The target was the Holliday junction branch migration complex subunit RuvA from an Acidobacteriota bacterium.

Target sequence: MIGYIFGKVKSVYDPYVLLLNNGVGYEIYCGSPEKKCQVGTEMEFWIHTYVREDQLKLFGFRSYESKSLFLILNGISGVGPKTAYAIVELFTPVQMMEVVARNDVMALQTVPGIGKKTAERLMLELDSKLKKIKTLPGLKGSSMAAAGIWADLREGLMSLGFPEIKINRVIQVLKREKKEWTLEALMENALRKINQ

Starting minibinder sequence: DEEEEEEEKEALAIFSEMVLIFKLFRAYKKNKKKGNKKAKGLRKLLLHFIKRMRKALEEKGLPERFSTIYKELEEFLKEVEQ

The two are predicted to dock like this:
């Protein structure tokens, strides 16, 4: 698998760039290469090698983070590689995470080929996918239990100096409400309740 | 393959933590603008998660591969510590 290429731009032909490295020209999918690529310059790309029965494509990304976001998006049902690429071309991963944090469905609709229904479904599925991931490895502190929104709440409240007994009681109260919580709502409600 | 699946899980975890920090930051700024006492507690919580995430990225050798996110965490830290 080809994961990275450094080379000289030999030619640009939308949606591809031909990148020359050690006598080999690699055809790299870049979306809108005329805005990003200038013939004669040296460039690096993180590469996703896309293989199907009747095609082999190199999708090129300017950062490892954008490649990672592309793979996550392309793994969502109904999101093909061209749509996923259009999203990462318009949004950096930081910008995309802010869009998710705001639940900004309209921002997703600015992507060519994404209508309102698709944007709503994509936002729900991406948010769900991110919520199911427990934590970055090494962020669990001393806990051996699977990380989650409740573990993050507990860690935060402990860092603020609240007694463990009060923290456990507040968590029990909030879990009984059986709502779909955001972390912000949890933190605000926990802080309000923990002083009762 | 197993290596690609582990890289995807790592990226998802990083992105998930970034969304958490963005949500906390928005809550902090909203309460700070109102002069609400909750802003002080939210600030401490936000600083905790920012610093925890930065340290985890550093310990895992990830700042170069996730340099945009790492830089954004530094910007958040500067703004919140003011």
């Amino acid at each position: 698998m080809i994961g990275y290429i450094f080379g000289k731009v030999k030619s640009v032909y939308d949606p591809y760039v031909l990148l020359l490295n050690n006598g080999v020209g690699y055809e790299i999918y870049c979306g809108s290469p005329e805005k990003k690529c200038q013939v004669g310059t040296e460039m690096e790309f993180w590469i996703h090698t896309y293989v199907r029965e009747d095609q082999l494509k190199l999708f090129g990304f300017r950062s490892y983070e954008s490649k990672s976001l592309f793979l996550i998006l392309n793994g969502i049902s109904g999101v093909g590689p061209k749509t996923a690429y259009a999203i990462v071309e318009l949004f950096t991963p930081v910008q995309m995470m802010e869009v998710v944090a705001r639940n900004d469905v309209m921002a997703l609709q600015t992507v060519p080929g994404i209508g309102k229904k698709t944007a709503e479904r994509l936002m729900l599925e991406l948010d769900s996918k991110l919520k199911k991931i427990k934590t970055l490895p090494g962020l669990k502190g001393s806990s051996m239990a699977a990380a989650g929104i409740w573990a993050d709440l507990r860690e935060g409240l402990m860092s603020l100096g609240f007694p463990e007994i009060k923290i456990n009681r507040v968590i029990q109260v909030l879990k009984r409400e059986k709502k779909e919580w955001t972390l912000e709502a949890l933190m605000e409600n926990a802080l309000r309740k923990i002083n009762q | 393959d197993e290596e690609e699946e582990e890289e995807e899980k790592e990226a998802l975890a990083i992105f998930s933590e970034m969304v958490l920090i963005f949500k906390l930051f928005r809550a902090y700024k909203k309460n700070k603008k109102k002069g609400n006492k909750k802003a002080k507690g939210l600030r401490k919580l936000l600083l905790h998660f920012i610093k925890r995430m930065r340290k985890a990225l550093e310990e895992k050798g990830l700042p170069e591969r996730f340099s945009t996110i790492y830089k954004e965490l530094e910007e958040f830290l500067k703004e919140v510590e003011q």

Nothing was measured experimentally; all structures and binding effects were computational predictions.

The first step, F49R, was predicted to make binding stronger. In helix 2 of the binder, F49 had rested against target D152, whereas the arginine found no stable partner, and binder L45 lost contact with target G156. The contacts did not explain the gain, though a positive side chain may have suited the acidic neighborhood better than an aromatic ring. This variant became the working design.

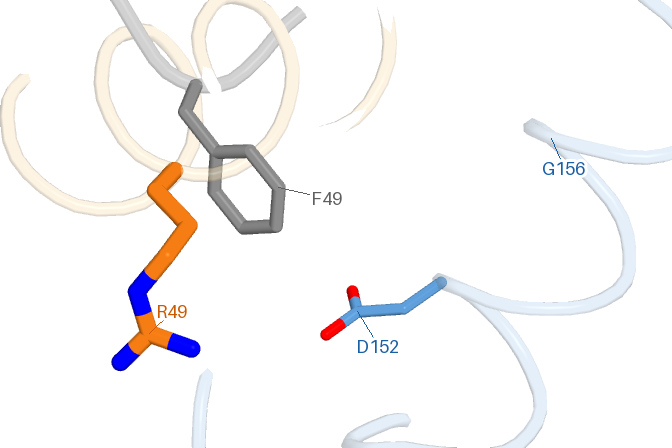
F49R near target D152 and G156, with the old side chain in gray, the new one in orange and target residues in blue. Each close-up shows one of several predicted models, with close polar atoms joined by dashes; some don't hold up in repeat predictions, and the text doesn't count them.

The R65K/I69M variant was set against the working design, and its predicted binding was about the same. Binder position 65 still lay against target Y64. The methionine kept the backbone hydrogen bond to target E65 and also reached target P93 and V94. The extra nonpolar contact brought no net benefit in this pairing, and neither swap was kept.

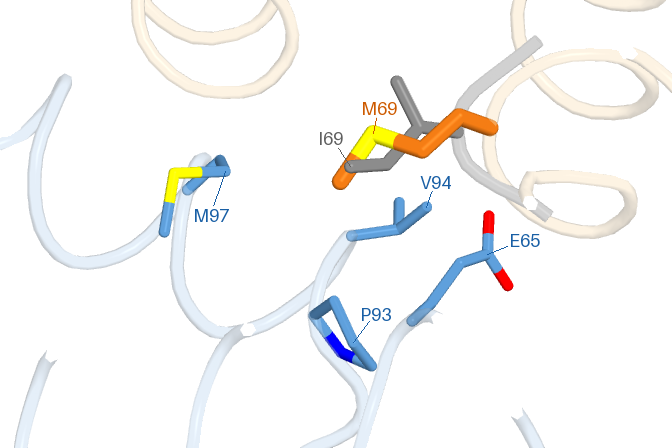
I69M with target E65, P93, V94 and M97.

For F15L, the computed call was much weaker binding than in the working design. The ring of F15, in binder helix 1, had nestled among target S68, L69, I72, P93 and M97; leucine reached only M97. The smaller side chain probably could not span this largely hydrophobic pocket, so F15 stayed.

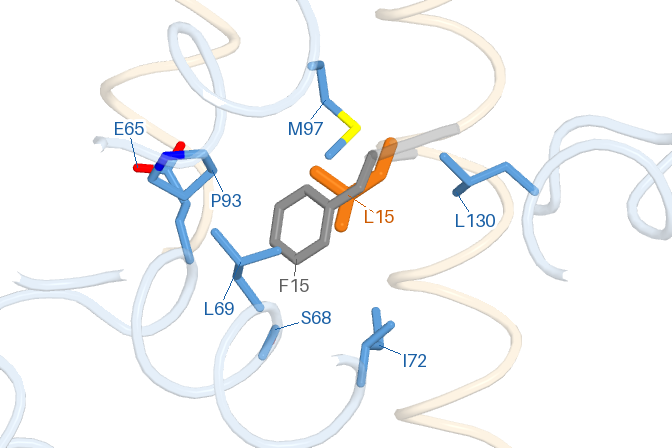
F15L among target S68, L69, I72, P93 and M97.

The binder was next altered by M18L/R65N, and its modelled grip on the target tightened. Where binder M18 had touched only target M97, leucine met both V94 and M97. The asparagine, in a binder loop, lay against target Y64 as the arginine had. A better fit of branched leucine to the nonpolar patch was plausible, but neither swap was tested alone. Both entered the working design.

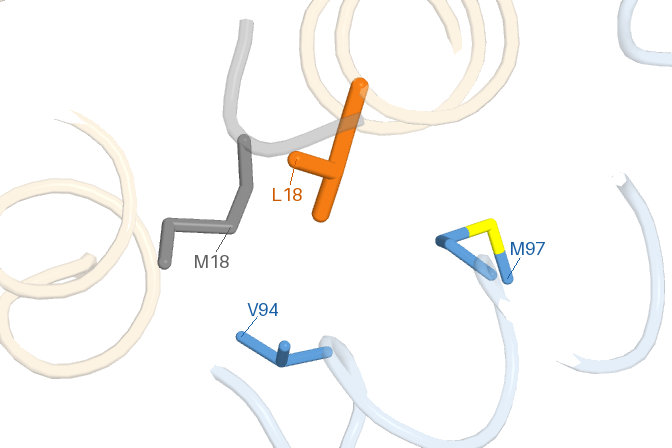
M18L beside target V94 and M97.

The sequence containing L12F/F66Y was predicted to bind more loosely. Binder F12 kept the leucine's contacts with target I72, K129 and I133 and added L130, while binder Y66 gained a hydrogen bond to target S68. Binder E7 also formed a salt bridge with target K67. These added contacts did not account for the decline, and the pair was dropped.

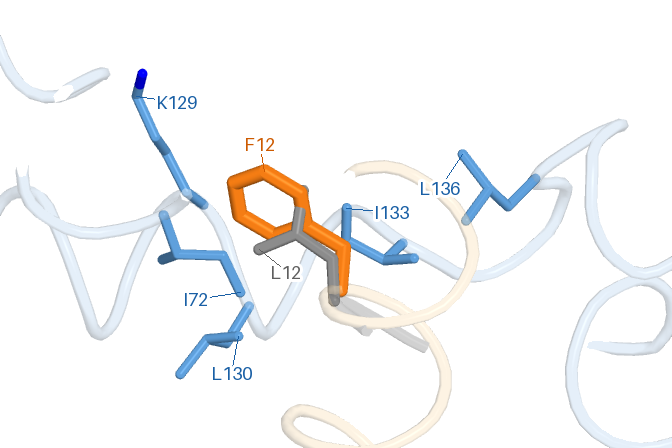
L12F with target I72, K129, L130 and I133, the old binder overlaid on the new pose.

In silico, A11W/G61Y lowered affinity for the target. Binder A11 had only grazed target S68 and I72; tryptophan pressed against Y64, E65 and S68 and hydrogen-bonded to S68. Binder Y61 merely brushed target P137. Meanwhile, binder F66 lost target Y64 and E65, and binder L18 lost target V94. The bulky indole may have displaced F66, although the tyrosine could also have contributed to the decline. Neither swap was retained.

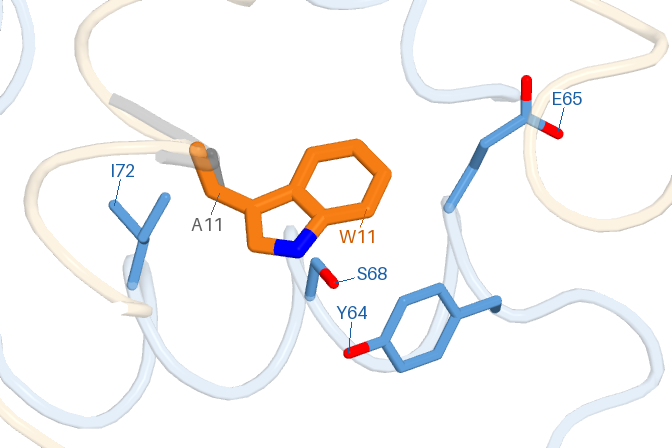
A11W with target Y64, E65, S68 and I72, the old binder overlaid on the new pose.

The step G61Y/S67R was predicted to make binding weaker. Binder position 61 had no lasting target contact as either residue. Binder R67 preserved the backbone hydrogen bond to target E65, but its neighbor T68 lost a hydrogen bond to that glutamate. Both pairs containing G61Y had now fared worse, suggesting that the loop favored glycine's flexibility, though that swap was not isolated. The working design stood.

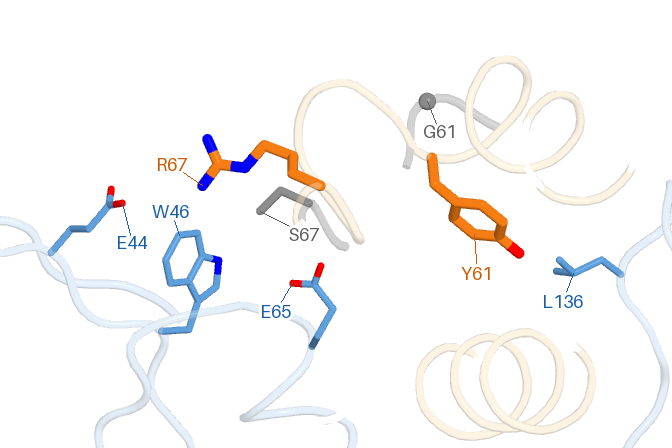
G61Y/S67R with target E44, W46, E65 and L136, the old binder overlaid on the new pose.

Compared with the working design, the L42Y variant was essentially indistinguishable in predicted binding. L42, in binder helix 2, had made no consistent contact. Tyrosine reached target E184 and M187 and hydrogen-bonded to the E184 backbone, while binder K38 and K44 picked up target L191 and S159, respectively. The broader contact did not translate into an advantage, and the swap was left out.

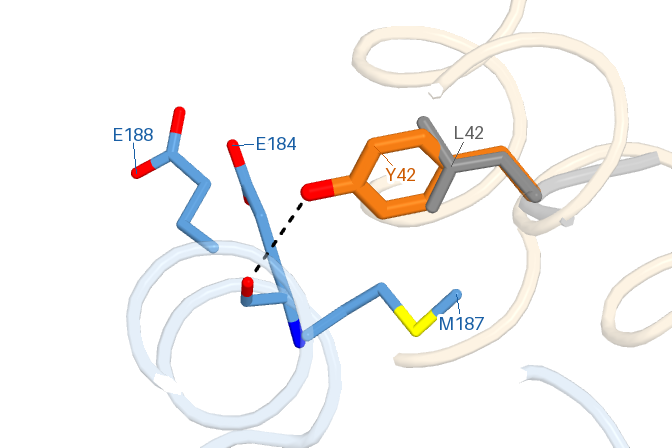
L42Y with target E184, M187 and E188, the old binder overlaid on the new pose.

For E4K/R52N, the computed call was roughly unchanged binding. Binder position 4 only skimmed target M1 with either charge, and in this comparison neither arginine nor asparagine at binder position 52 engaged the target reliably. There was probably little to gain or lose, and neither swap was adopted.

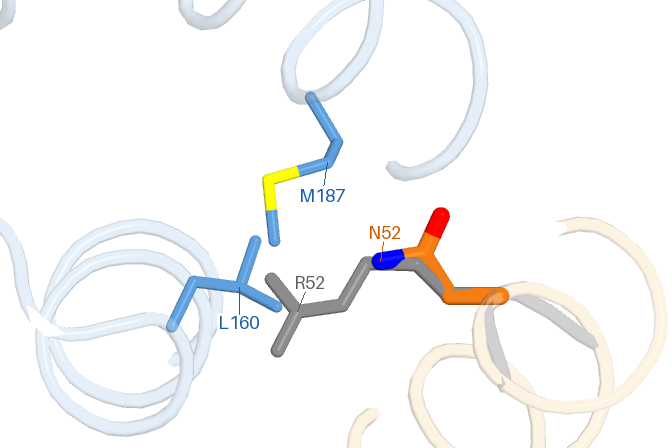
R52N with target L160 and M187, the old binder overlaid on the new pose.

Altering the binder by E7Q/L12E tightened its predicted grip. Binder E7 had hardly reached target Y64; glutamine hydrogen-bonded to the Y64 backbone and to S68, and lay against Y64, K67 and L71. Binder E12 gave up the leucine's contact with target I133, kept I72, and formed salt bridges with K129 and K134. Binder E4 also gained a hydrogen bond to target H48 and a salt bridge with target K67. Better polar pairing with this lysine-rich surface was a likely explanation, though the credit could not be divided. Both swaps joined the working design.

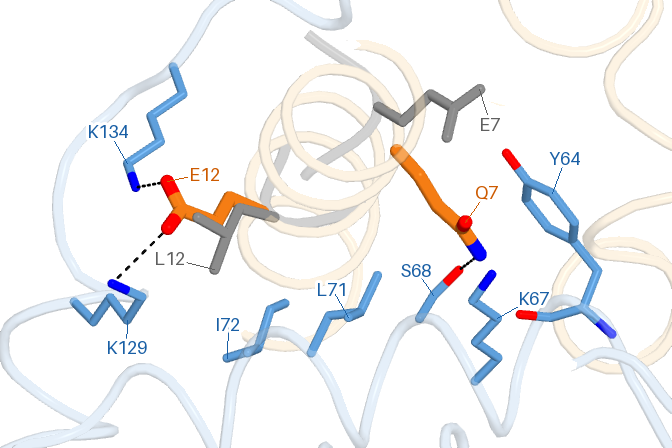
E7Q/L12E with target Y64, K67, S68, K129 and K134, the old binder overlaid on the new pose.

The sequence containing F22L/K60E bound about as tightly in the model. Binder L22 retained target M97, E98 and A101 but lost the ring's contact with V94. Binder E60 touched target P137 as well as the lysine's partner, G138. Position 22 thus seemed more tolerant of leucine than position 15, at least in this pairing. The swaps were not carried forward.

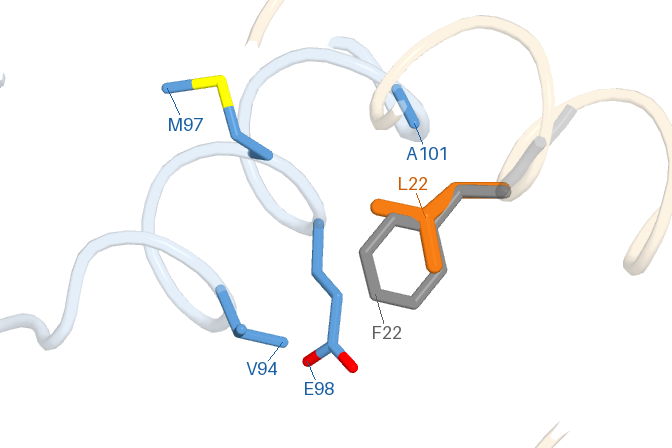
F22L with target V94, M97, E98 and A101.

In silico, L20I/K71R left affinity about where it was. Binder L20 had leaned on target L183, whereas isoleucine made only glancing contact with target I133. Binder position 71 had no regular target partner before or after. The contact between L20 and L183 appeared dispensable, and the working design stayed as it was.

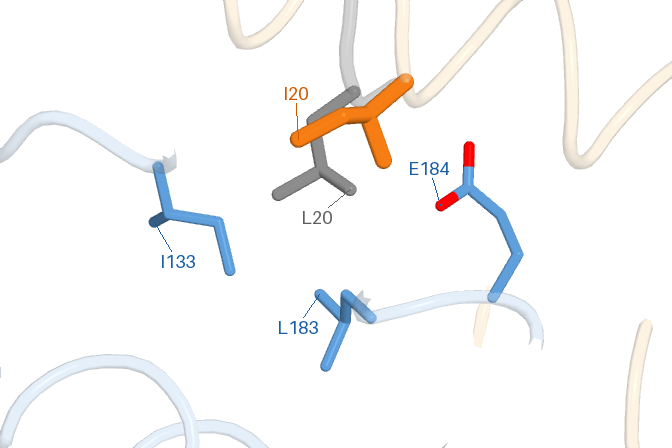
L20I with target I133, L183 and E184.

The step E8L/K38L was predicted to make little difference to binding. Leucine at binder position 8 covered target L71 and I72, as glutamate had. Binder L38 settled against target M187, E188 and L191, where lysine had scarcely met E188. A more hydrophobic surface offered no evident advantage here, and the pair was set aside.

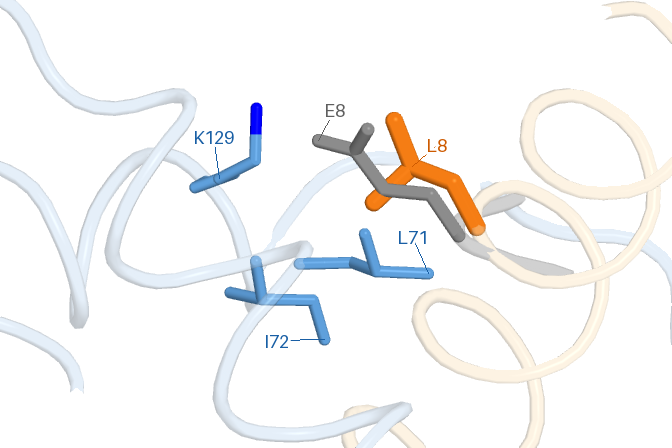
E8L with target L71, I72 and K129.

Set against the working design, the L18R variant was far inferior in predicted binding. Binder L18 had sat on target V94 and M97. With arginine, the complex could not be modelled reliably, so no new contacts could be read. The likely cost was placing a charge on a nonpolar patch that had accepted methionine and leucine. L18 was retained.

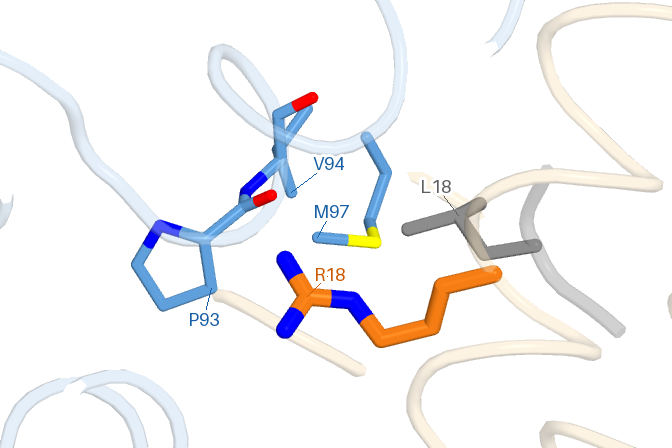
L18R with target P93, V94 and M97, the variant overlaid on the earlier design's pose.

For E12D/N65E, the computed call was greatly weakened binding. Binder E12 had bridged target K129 and K134, and binder N65 had touched target Y64; the variant gave no trustworthy binding geometry. Aspartate may have been too short to reach both lysines while offering less nonpolar surface than glutamate or leucine. Alternatively, the new glutamate may have been repelled by target E65. The effects could not be separated, and both swaps were discarded.

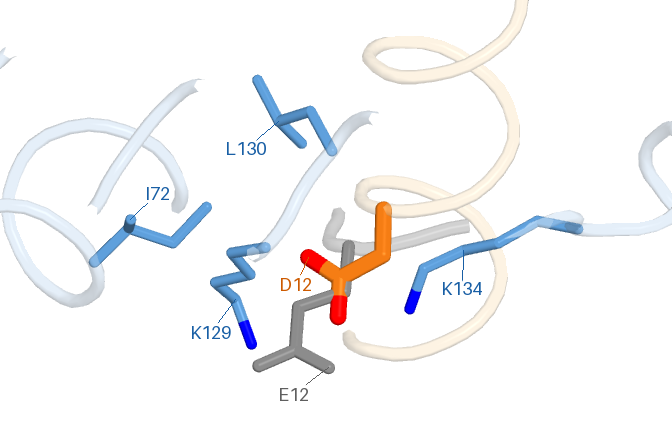
E12D with target I72, K129, L130 and K134.

The best design overall carried E7Q/L12E/M18L/F49R/R65N. It was predicted to bind far better than the start, with a confidently modelled interface. In that model, binder R49 and R52 both formed salt bridges with target D152, although neither contact had been consistent across earlier steps.

Final sequence: DEEEEEQEKEAEAIFSELVLIFKLFRAYKKNKKKGNKKAKGLRKLLLHRIKRMRKALEEKGLPENFSTIYKELEEFLKEVEQ

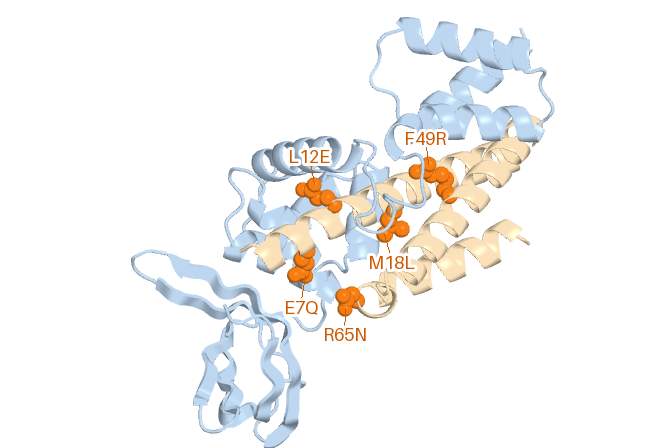
The final complex, with the target in pale blue, the binder in pale orange and the side chains that differ from the start as orange spheres.

Taken together, the predictions favored a hydrophobic center on binder helix 1: phenylalanine at 15 for the pocket around target L69, I72, P93 and M97, and a nonpolar residue such as leucine at 18 for target V94 and M97. Beside it, they favored the combination of a hydrogen-bonding glutamine at 7, facing target Y64 and S68, and glutamate at 12, facing target K129 and K134. Elsewhere on the binder, arginine was preferred to phenylalanine at 49, near target D152, and the best design held target Y64 and E65 through N65, F66 and hydrogen bonds from residues 67 to 69.

The predictions argued most directly against shrinking binder F15 to leucine or putting arginine at 18. They also disfavored E12D/N65E and the pairs that brought larger side chains to binder positions 11, 12, 61, 66 and 67. Extra contacts from binder positions 38, 42 and 69 brought no clear computed gain in the variants tried.